# Redesigning a minibinder for an ACT domain-containing protein

Target sequence: MQFELRPLEGRFVVERAKSPADVDQDTWLALVRAPEGLTVIRRATPTDPDATERWSALYGGDTPHALDLPGVLARLLTPLAEAGVPVFVASTYDADVILVPEAQLTAAGQALGEAGVTVTSPAQESGTPPDATACGRPAPDAPPW

Starting binder sequence: SLPRRRRIPPRAFVLPDGTIRLISSIYEPRSLDEAFELIEELERRYPRAEYHVVRIGGNIYLSVVFYIPRR

A model of the two together, with the target as the first chain:
Amino acid sequence: MQFELRPLEGRFVVERAKSPADVDQDTWLALVRAPEGLTVIRRATPTDPDATERWSALYGGDTPHALDLPGVLARLLTPLAEAGVPVFVASTYDADVILVPEAQLTAAGQALGEAGVTVTSPAQESGTPPDATACGRPAPDAPPW
Amino acid sequence: SLPRRRRIPPRAFVLPDGTIRLISSIYEPRSLDEAFELIEELERRYPRAEYHVVRIGGNIYLSVVFYIPRR
């Protein structure tokens, strides 16, 4: 059975927040509240330093059978672990959001593809160079997701 | 008012390192503030849990997640 992951639009950063008040209401995608702290996954902005790791978010919710199949998440994560790709995972009702480093997205897509999971990719993974002038522009009013 | 609690069965997933990830409840808070109010209440009952909040398609989901190590 073919399983697809759709990249969510935008580039993401992972950071620690001291409190809920520090979470940017306009850019957050996911939060993990754990006993040791609050982790925020949010869309990157032009003011974020270039050195801060960027992540791509992959969503499986377009496949109608995802959550009721045992072991679906493990089938996604095992090829990524074997390829040495770090991940963050957050759940919705119907699917998971899986974050991989942007710099490793091609390797992640290859590892997933070898396991029968298709990532529907932006043109950059087909060899199109990034637009050098895209930096610094604000996003449109609509949410990135 | 309390956010809606979705009735779903608990789900358990075995991660690549053998850890079991258990999702025991999913809620649909209407805002991030409501999600944190609910988390504060739930943390008193489940202090070792993680709380995952995700925004997709304008909907907010809060999951109560446990990680259980395997032997």
């Amino acid at each position: 059975m073919q399983f697809e992951l759709r990249p969510l639009e935008g580039r993401f950063v992972v950071e620690r927040a001291k409190s809920p008040a520090d979470v940017d209401q306009d850019t957050w995608l996911a939060l993990v509240r754990a006993p040791e702290g609050l982790t925020v996954i949010r869309r990157a902005t032009p003011t974020d330093p270039d050195a801060t790791e960027r992540w791509s978010a992959l969503y499986g919710g377009d496949t109608p059978h995802a959550l009721d199949l045992p072991g679906v998440l493990a089938r996604l994560l095992t090829p990524l672990a074997e390829a040495g790709v770090p991940v963050f995972v957050a759940s919705t009702y119907d699917a998971d959001v899986i974050l991989v480093p942007e710099a490793q997205l091609t390797a992640a897509g290859q590892a997933l593809g070898e396991a029968g999971v298709t990532v529907t990719s932006p043109a950059q993974e087909s060899g199109t160079p990034p637009d050098a002038t895209a930096c610094g522009r604000p996003a449109p009013d609509a949410p990135p997701w | 008012s309390l956010p809606r609690r979705r009735r779903i069965p608990p789900r358990a997933f075995v991660l690549p390192d053998g850890t079991i990830r258990l999702i025991s409840s999913i809620y649909e808070p209407r805002s991030l503030d409501e999600a944190f109010e609910l988390i504060e209440e739930l943390e008193r009952r489940y202090p070792r849990a993680e709380y995952h909040v995700v925004r997709i398609g304008g909907n907010i989901y809060l999951s109560v997640v446990f990680y259980i190590p395997r032997r």

All structures and binding effects here are model predictions, and none is an experimental finding.

## R55G and I56M

In the binder's third strand, Arg55 hydrogen-bonds to the backbone of target Gln25 and Trp28 and rests against Trp28, while Ile56 contacts target Tyr59 and Val97. Are R55G and I56M predicted to improve binding over the incumbent, the best design so far?

No, predicted binding is on a par, so the starting design stays. Gly55 keeps only the backbone pairing with target Leu29, which needs no side chain. Met56 meets target Tyr59, Thr92 and Trp145, perhaps offsetting the loss.

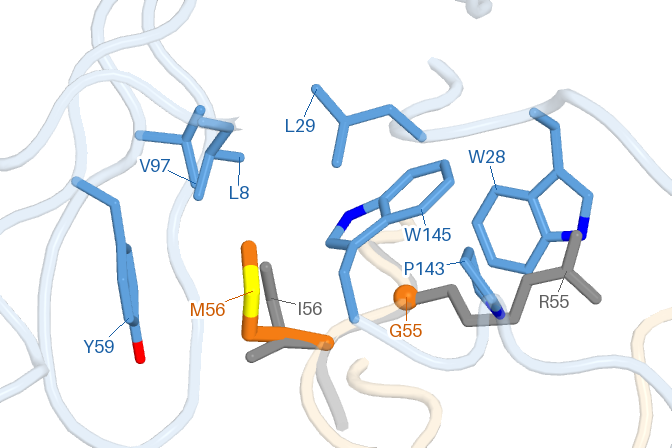
R55G and I56M near target Trp28, Leu29, Tyr59 and Trp145, with old side chains gray, new ones orange and target residues blue. The close-ups each come from a single predicted structure, whose polar contacts are dashed; some don't hold up in repeat predictions, and the text doesn't count them.

## A49L and H52D

Binder Ala49, in a loop, grazes target Arg33, Ala34 and Pro35, and His52 in the third strand lies against target Val32. Is the A49L and H52D variant predicted to bind worse than the incumbent?

Yes, far worse, and it is dropped. The model finds no reliable placement for the binder. A charge beside hydrophobic Val32 may be costly, but Leu49 could also be responsible.

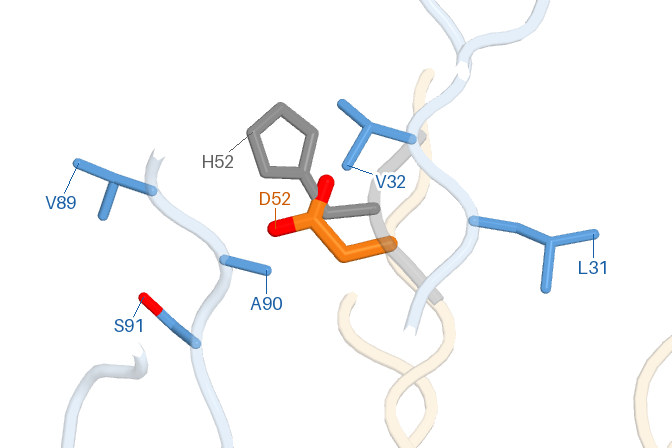
H52D among target Leu31, Val32, Ala90 and Ser91.

## I8L and F13Q

Binder Ile8, in a loop, touches target Tyr93, and Phe13 in the first strand touches target Leu73. Would you expect I8L and F13Q to loosen the binder's hold?

No, they tighten the predicted hold, and this becomes the incumbent. Both contacts survive, and Gln13 adds a hydrogen bond to target Asp96. Binder Pro9 and Arg11 also gain hydrogen bonds to target Tyr93. Glutamine plausibly suits a spot bordered by both a leucine and a carboxylate, though neither change is tested alone.

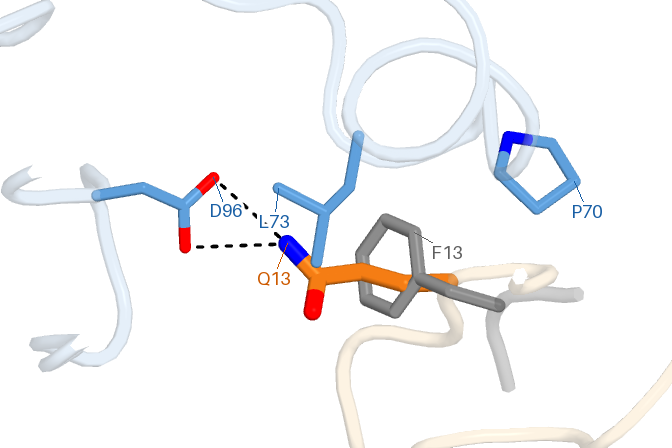
F13Q beside target Pro70, Leu73 and Asp96.

## E43S and E50D

Glu43 on the binder's helix forms a salt bridge with target Arg33, and Glu50 in the third strand contacts target Val32 and Ala34. Were the binder to carry E43S and E50D, how would it fare?

Worse than the incumbent, by prediction, so both are discarded. Ser43 only brushes Arg33, and Asp50 keeps Ala34 but loses Val32. Binder Val14 also loses its backbone bond to target Pro70, suggesting that the effect spreads beyond the shortened side chains.

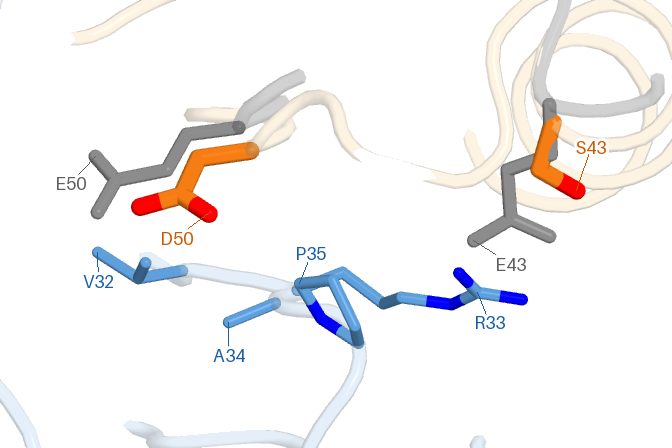
E43S and E50D by target Val32, Arg33, Ala34 and Pro35.

## P9G and E43P

The backbone of binder loop residue Pro9 hydrogen-bonds to target Tyr93, and Glu43 pairs with target Arg33. Will the modelled target be bound less tightly after P9G and E43P?

No, about equally tightly in the model, and the incumbent stays. Gly9 preserves the backbone bond, while Pro43 has no lasting target contact. The salt bridge therefore looks dispensable, and its loss alone is unlikely to explain the previous trial.

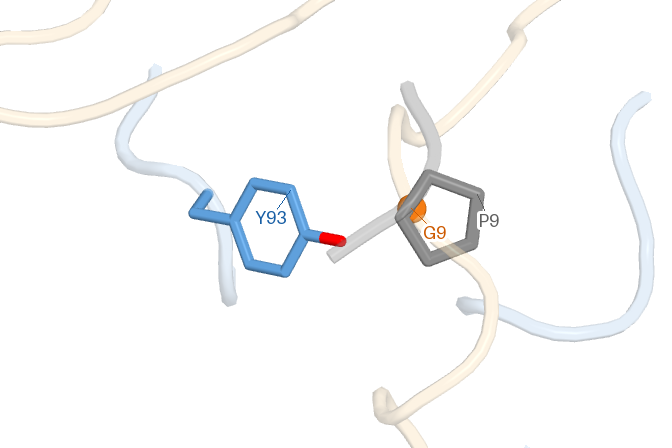
P9G next to target Tyr93.

## A12R and R48Q

Binder Ala12, in the first strand, grazes target Pro70, and loop residue Arg48 grazes target Pro35. Does the A12R and R48Q version have better predicted binding than the incumbent?

No, predicted binding is level, and neither is kept. Arg12 finds no stable partner and Gln48 still skims Pro35, so both side chains seem peripheral.

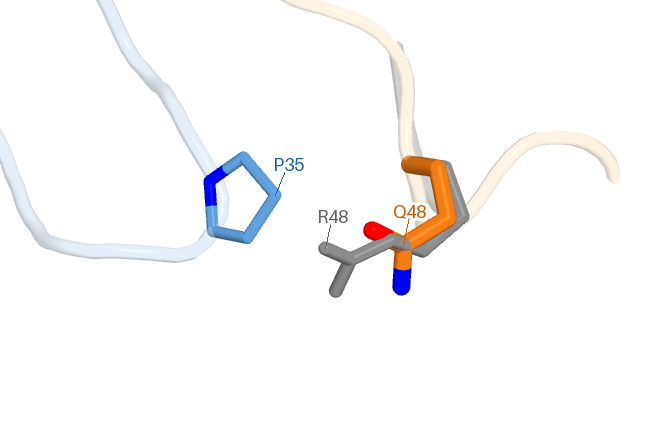
R48Q near target Pro35.

## P9L and I39Y

Binder Pro9 makes its backbone bond to target Tyr93, and Ile39 on the helix leans on target Arg33. Is the P9L and I39Y variant worse at binding in the model?

Yes, it is predicted to be far worse and is rejected. Tyr39 keeps the Arg33 contact and adds a hydrogen bond, but binder Leu9 and Arg11 both lose target Tyr93. Since glycine was tolerated at position 9, leucine's bulk may displace the loop, although Tyr39 could share the blame.

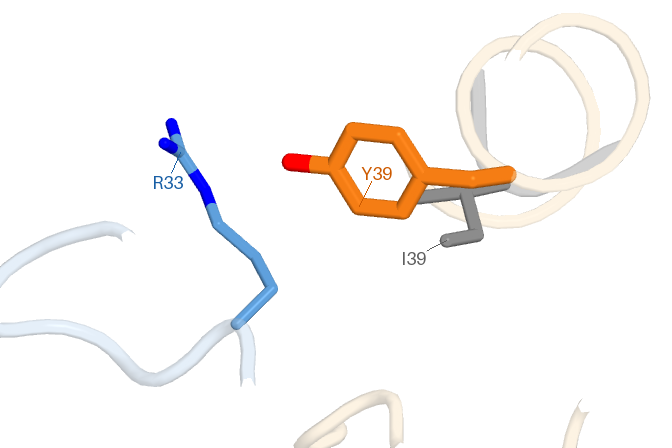
I39Y against target Arg33.

## A12I and Y61N

Binder Ala12 lightly touches target Pro70, and Tyr61 in the fourth strand contacts target Thr92. Would you expect A12I and Y61N to weaken the hold?

No, the predicted hold is essentially unchanged, and the incumbent remains. Ile12 skims target Leu69 and Pro70, and Asn61 still reaches Thr92, apparently without needing an aromatic ring.

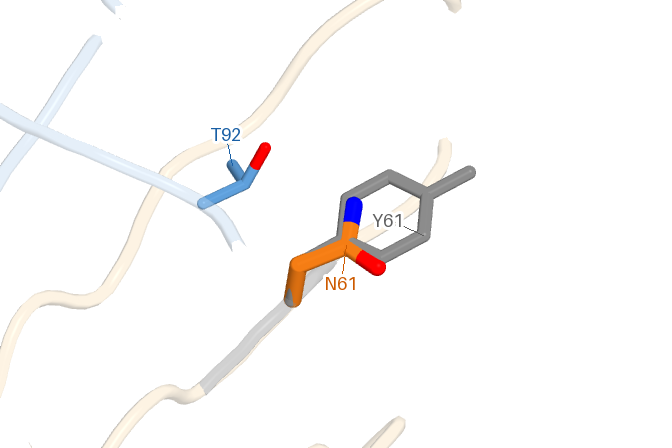
Y61N beside target Thr92.

## I26W and I60L

Ile26 in the binder's second strand rests on target Tyr93, and Ile60 in the fourth rests on target Trp28. How would a binder carrying I26W and I60L compare with the incumbent?

It is predicted to be on a par, so neither carries forward. Each new side chain keeps the same partner, and tryptophan's extra surface seems to add little.

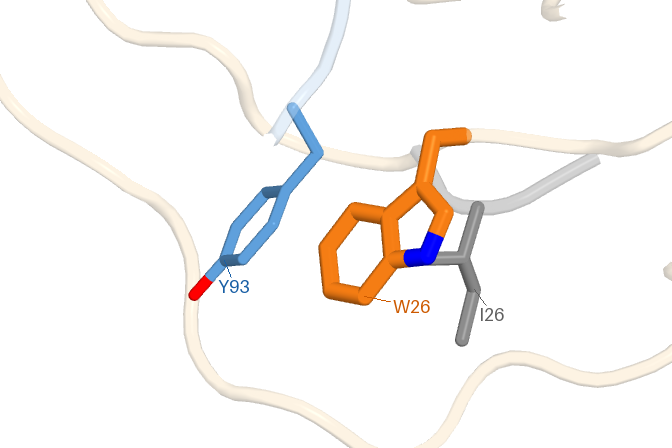
I26W beside target Tyr93.

## I39S and A49D

Binder Ile39 lies against target Arg33, and Ala49 sits at the fringe of target Arg33, Ala34 and Pro35. Will I39S and A49D leave the target less tightly bound in the model?

Yes, predicted binding weakens, and the pair is dropped. Ser39 trades packing for a hydrogen bond to Arg33, while Asp49 stays marginal. Both replacements of Ile39 add such a bond without a predicted benefit, hinting that nonpolar fit matters more. However, both trials that enlarge Ala49 also fare worse, so the cause is unresolved.

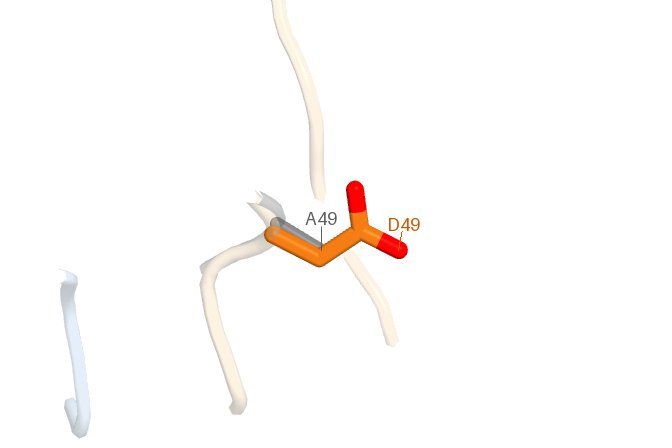
A49D, with no target residue close enough to be drawn.

## S25F and V54Y

Ser25 in the binder's second strand has no persistent target contact, while Val54 in the third touches target Ala90 and Thr92. Do S25F and V54Y improve predicted binding?

No, it is predicted to stay about the same, and the incumbent stands. Phe25 finds no partner. Tyr54 contacts target Ala30, Ser91 and Thr92 and hydrogen-bonds to the Ser91 backbone. These gains may be cancelled as binder Val14 loses target Pro70.

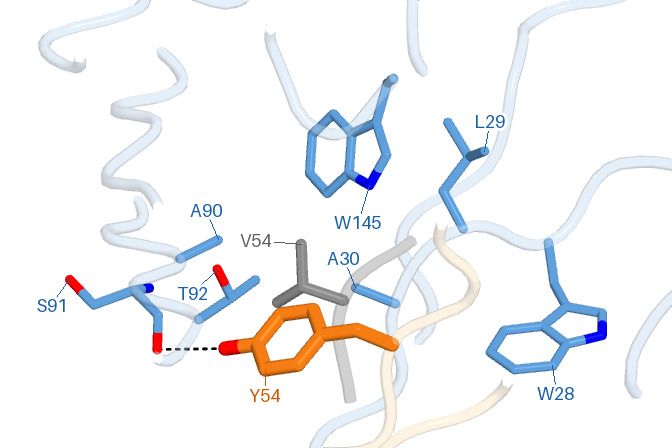
V54Y among target Ala30, Ala90, Ser91 and Thr92.

## A12P and I26E

Binder Ala12 just reaches target Pro70, and Ile26 sits against target Tyr93. Is the A12P and I26E variant predicted to be a poorer binder than the incumbent?

No, it is predicted to be better and becomes the incumbent. Glu26 still lies against Tyr93 and adds a hydrogen bond to its backbone, despite the nearby negative charge of target Asp94. That bond, which tryptophan did not make, may explain the gain. Pro12 only grazes Pro70 but could help by stiffening the binder.

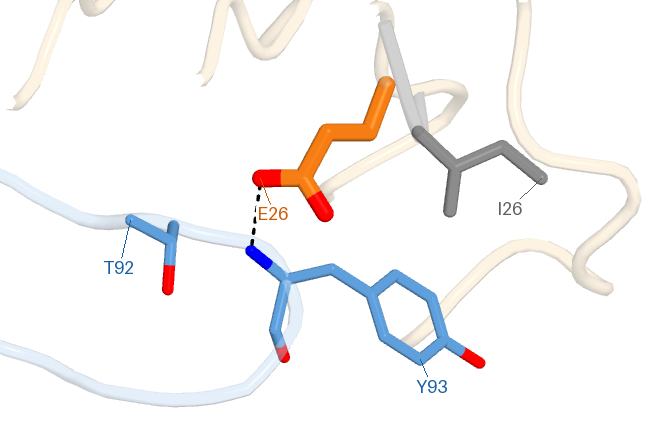
I26E by target Thr92 and Tyr93.

## I23L and H52Y

Ile23 in the binder's second strand contacts target Tyr93. His52 touches target Val32 and hydrogen-bonds to the backbone of target Ser91. Would you expect I23L and H52Y to loosen the hold?

Yes, the predicted hold loosens, and both are rejected. Leu23 shifts from Tyr93 to target Ser91 and Thr92. Tyr52 contacts Val32 and target Ala90 but lacks the hydrogen bond, and binder Arg21 loses its salt bridge to target Asp96. Histidine's compact, polar ring may fit better than aspartate or tyrosine, though neither swap is isolated.

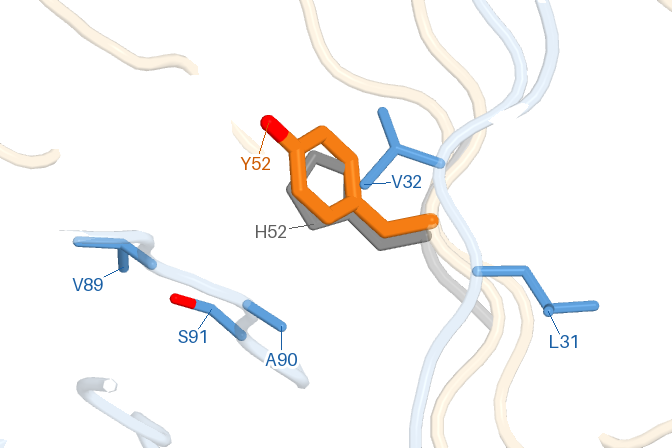
H52Y among target Val32, Ala90 and Ser91.

## L15A and Y51A

Leu15 in the binder's first strand touches target Leu73. Tyr51 in the third lies along target Arg33 and pairs with its backbone. Were the binder to carry L15A and Y51A, how would it fare?

Far worse, the model predicts, so the incumbent stays. Ala15 loses Leu73, and Ala51 keeps only the backbone bond. Binder Gln13 also loses its bond to target Asp96. Stripping packing from two separate patches probably removes too much support.

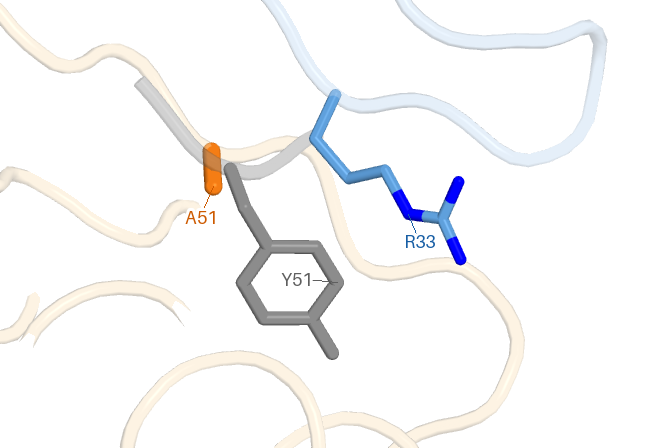
Y51A next to target Arg33.

## I23A and L32F

Binder Ile23 touches target Tyr93, and Leu32 on the helix nestles among target Val23, Gln25, Trp28 and Leu31. Is the target predicted to be held less tightly after I23A and L32F?

Yes, less tightly in the model, and neither is retained. Phe32 keeps its neighbors and adds target Pro20, but Ala23 hardly reaches Tyr93. Both replacements of Ile23 give up packing on Tyr93, a plausible shared cause.

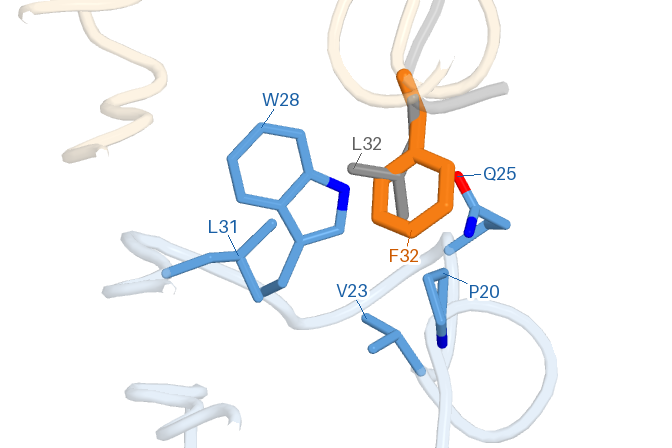
L32F among target Pro20, Val23, Gln25, Trp28 and Leu31.

## P3A and R48E

Pro3, near the binder's N-terminus, has no steady partner, and Arg48 skims target Pro35. Do P3A and R48E give better predicted binding than the incumbent?

No, predicted binding is on a par, and they are set aside. Ala3 stays free and Glu48 still grazes Pro35, so charge appears unimportant there.

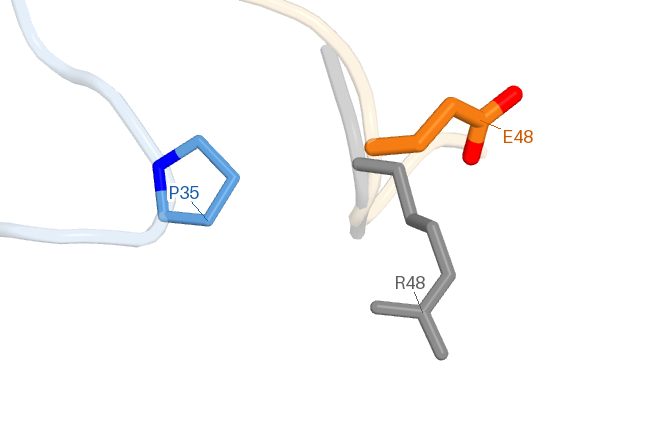
R48E near target Pro35.

## V14I and Y61L

Val14 in the binder's first strand makes backbone hydrogen bonds with target Pro70 and Ala74 and rests on Pro70. Binder Tyr61 touches target Thr92. Is the V14I and Y61L variant computed to bind worse?

No, the two are comparable by prediction, and the incumbent remains. Ile14 and Leu61 preserve all these contacts, probably because isoleucine closely resembles valine and position 61 is permissive.

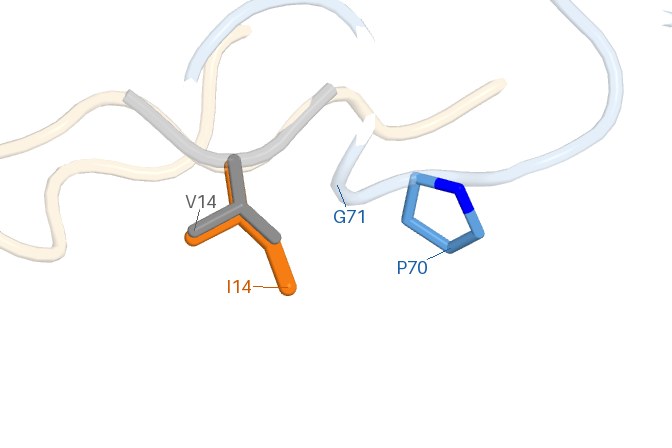
V14I beside target Pro70 and Gly71.

## R55Q and G57F

Binder Arg55 bonds to the backbone of target Gln25, Trp28 and Leu29 and leans on Trp28, while loop residue Gly57 has no regular partner. Would you expect R55Q and G57F to slacken the hold?

No, the modelled hold is much the same, so neither is adopted. Gln55 loses Gln25, keeps the rest and touches target Trp145, while Phe57 reaches target Tyr59. As with glycine at position 55, the backbone pairing survives, and it may be what counts.

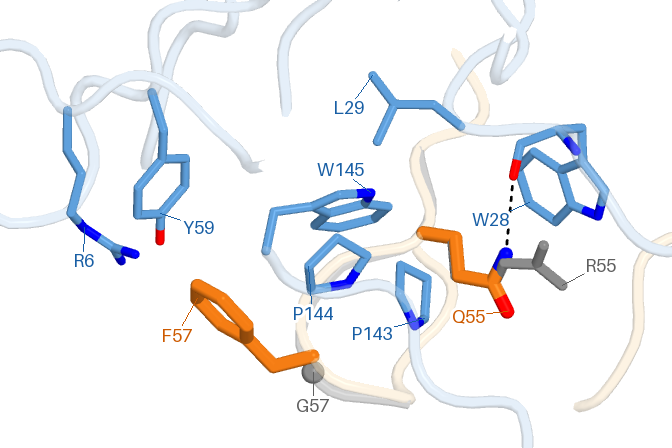
R55Q and G57F near target Trp28, Leu29, Tyr59 and Trp145.

## P9V and R21I

Binder Pro9 bonds through its backbone to target Tyr93. Arg21 in the second strand hydrogen-bonds to target Ser91 and forms a salt bridge with target Asp96. How would the binder fare with P9V and R21I?

It is predicted to bind worse than the incumbent, which stays. Val9 keeps the backbone bond, but Ile21 merely brushes target Leu73, and binder Gln13 also loses Asp96. Depriving that carboxylate of both partners is the likely cost, though Val9 may contribute.

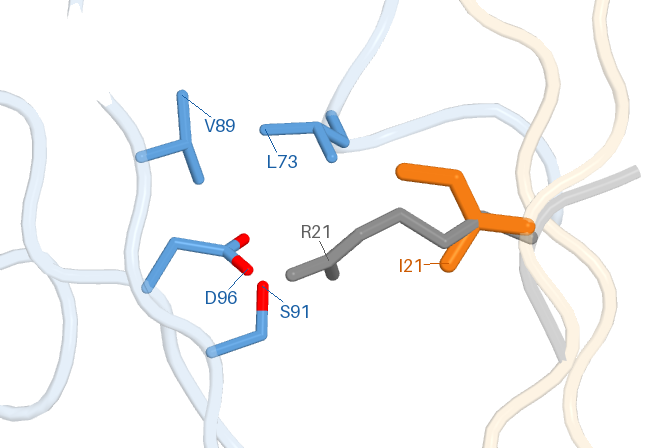
R21I among target Leu73, Ser91 and Asp96.

## What this target wants

The best design carries I8L, A12P, F13Q and I26E. It is predicted to bind far better than the starting design, with a confidently modelled interface.

Final sequence: SLPRRRRLPPRPQVLPDGTIRLISSEYEPRSLDEAFELIEELERRYPRAEYHVVRIGGNIYLSVVFYIPRR

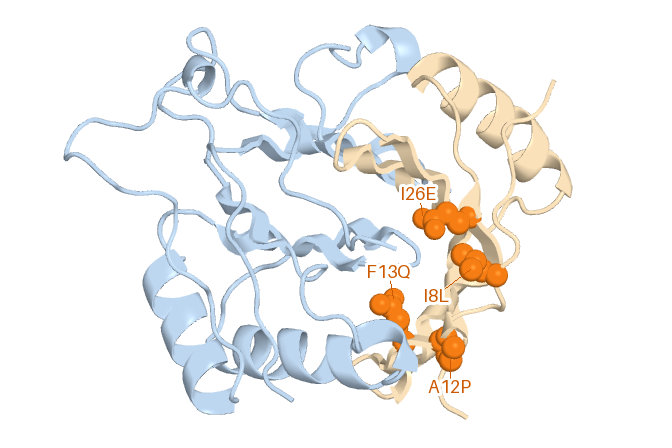
The whole final complex, with the target pale blue, the binder pale orange and side chains that differ from the start as orange spheres.

The predictions favor a binder whose third strand pairs through Tyr51, Val53 and Arg55 with the backbone of target Arg33, Leu31 and Leu29. Around it, they favor nonpolar packing from binder Ile39 and Tyr51 on target Arg33, Leu15 on target Leu73, and Ile23 on target Tyr93. Binder Leu32 and Phe36 cover the patch around target Leu31, and Val14 bonds to the backbone of target Pro70 and Ala74.

Polar side chains are favored where they have partners: binder Gln13 and Arg21 at target Asp96, Glu26 at the backbone of target Tyr93, and His52 at the backbone of target Ser91. Binder positions 12, 48, 55 and 61 tolerate varied side chains.

Since changes come in pairs, individual assignments remain inferences. With that caveat, the predictions argue against branched hydrophobic residues at binder position 9, enlarging Ala49, trimming Leu15, Ile23 or Tyr51, and replacing Arg21, Ile39 or His52.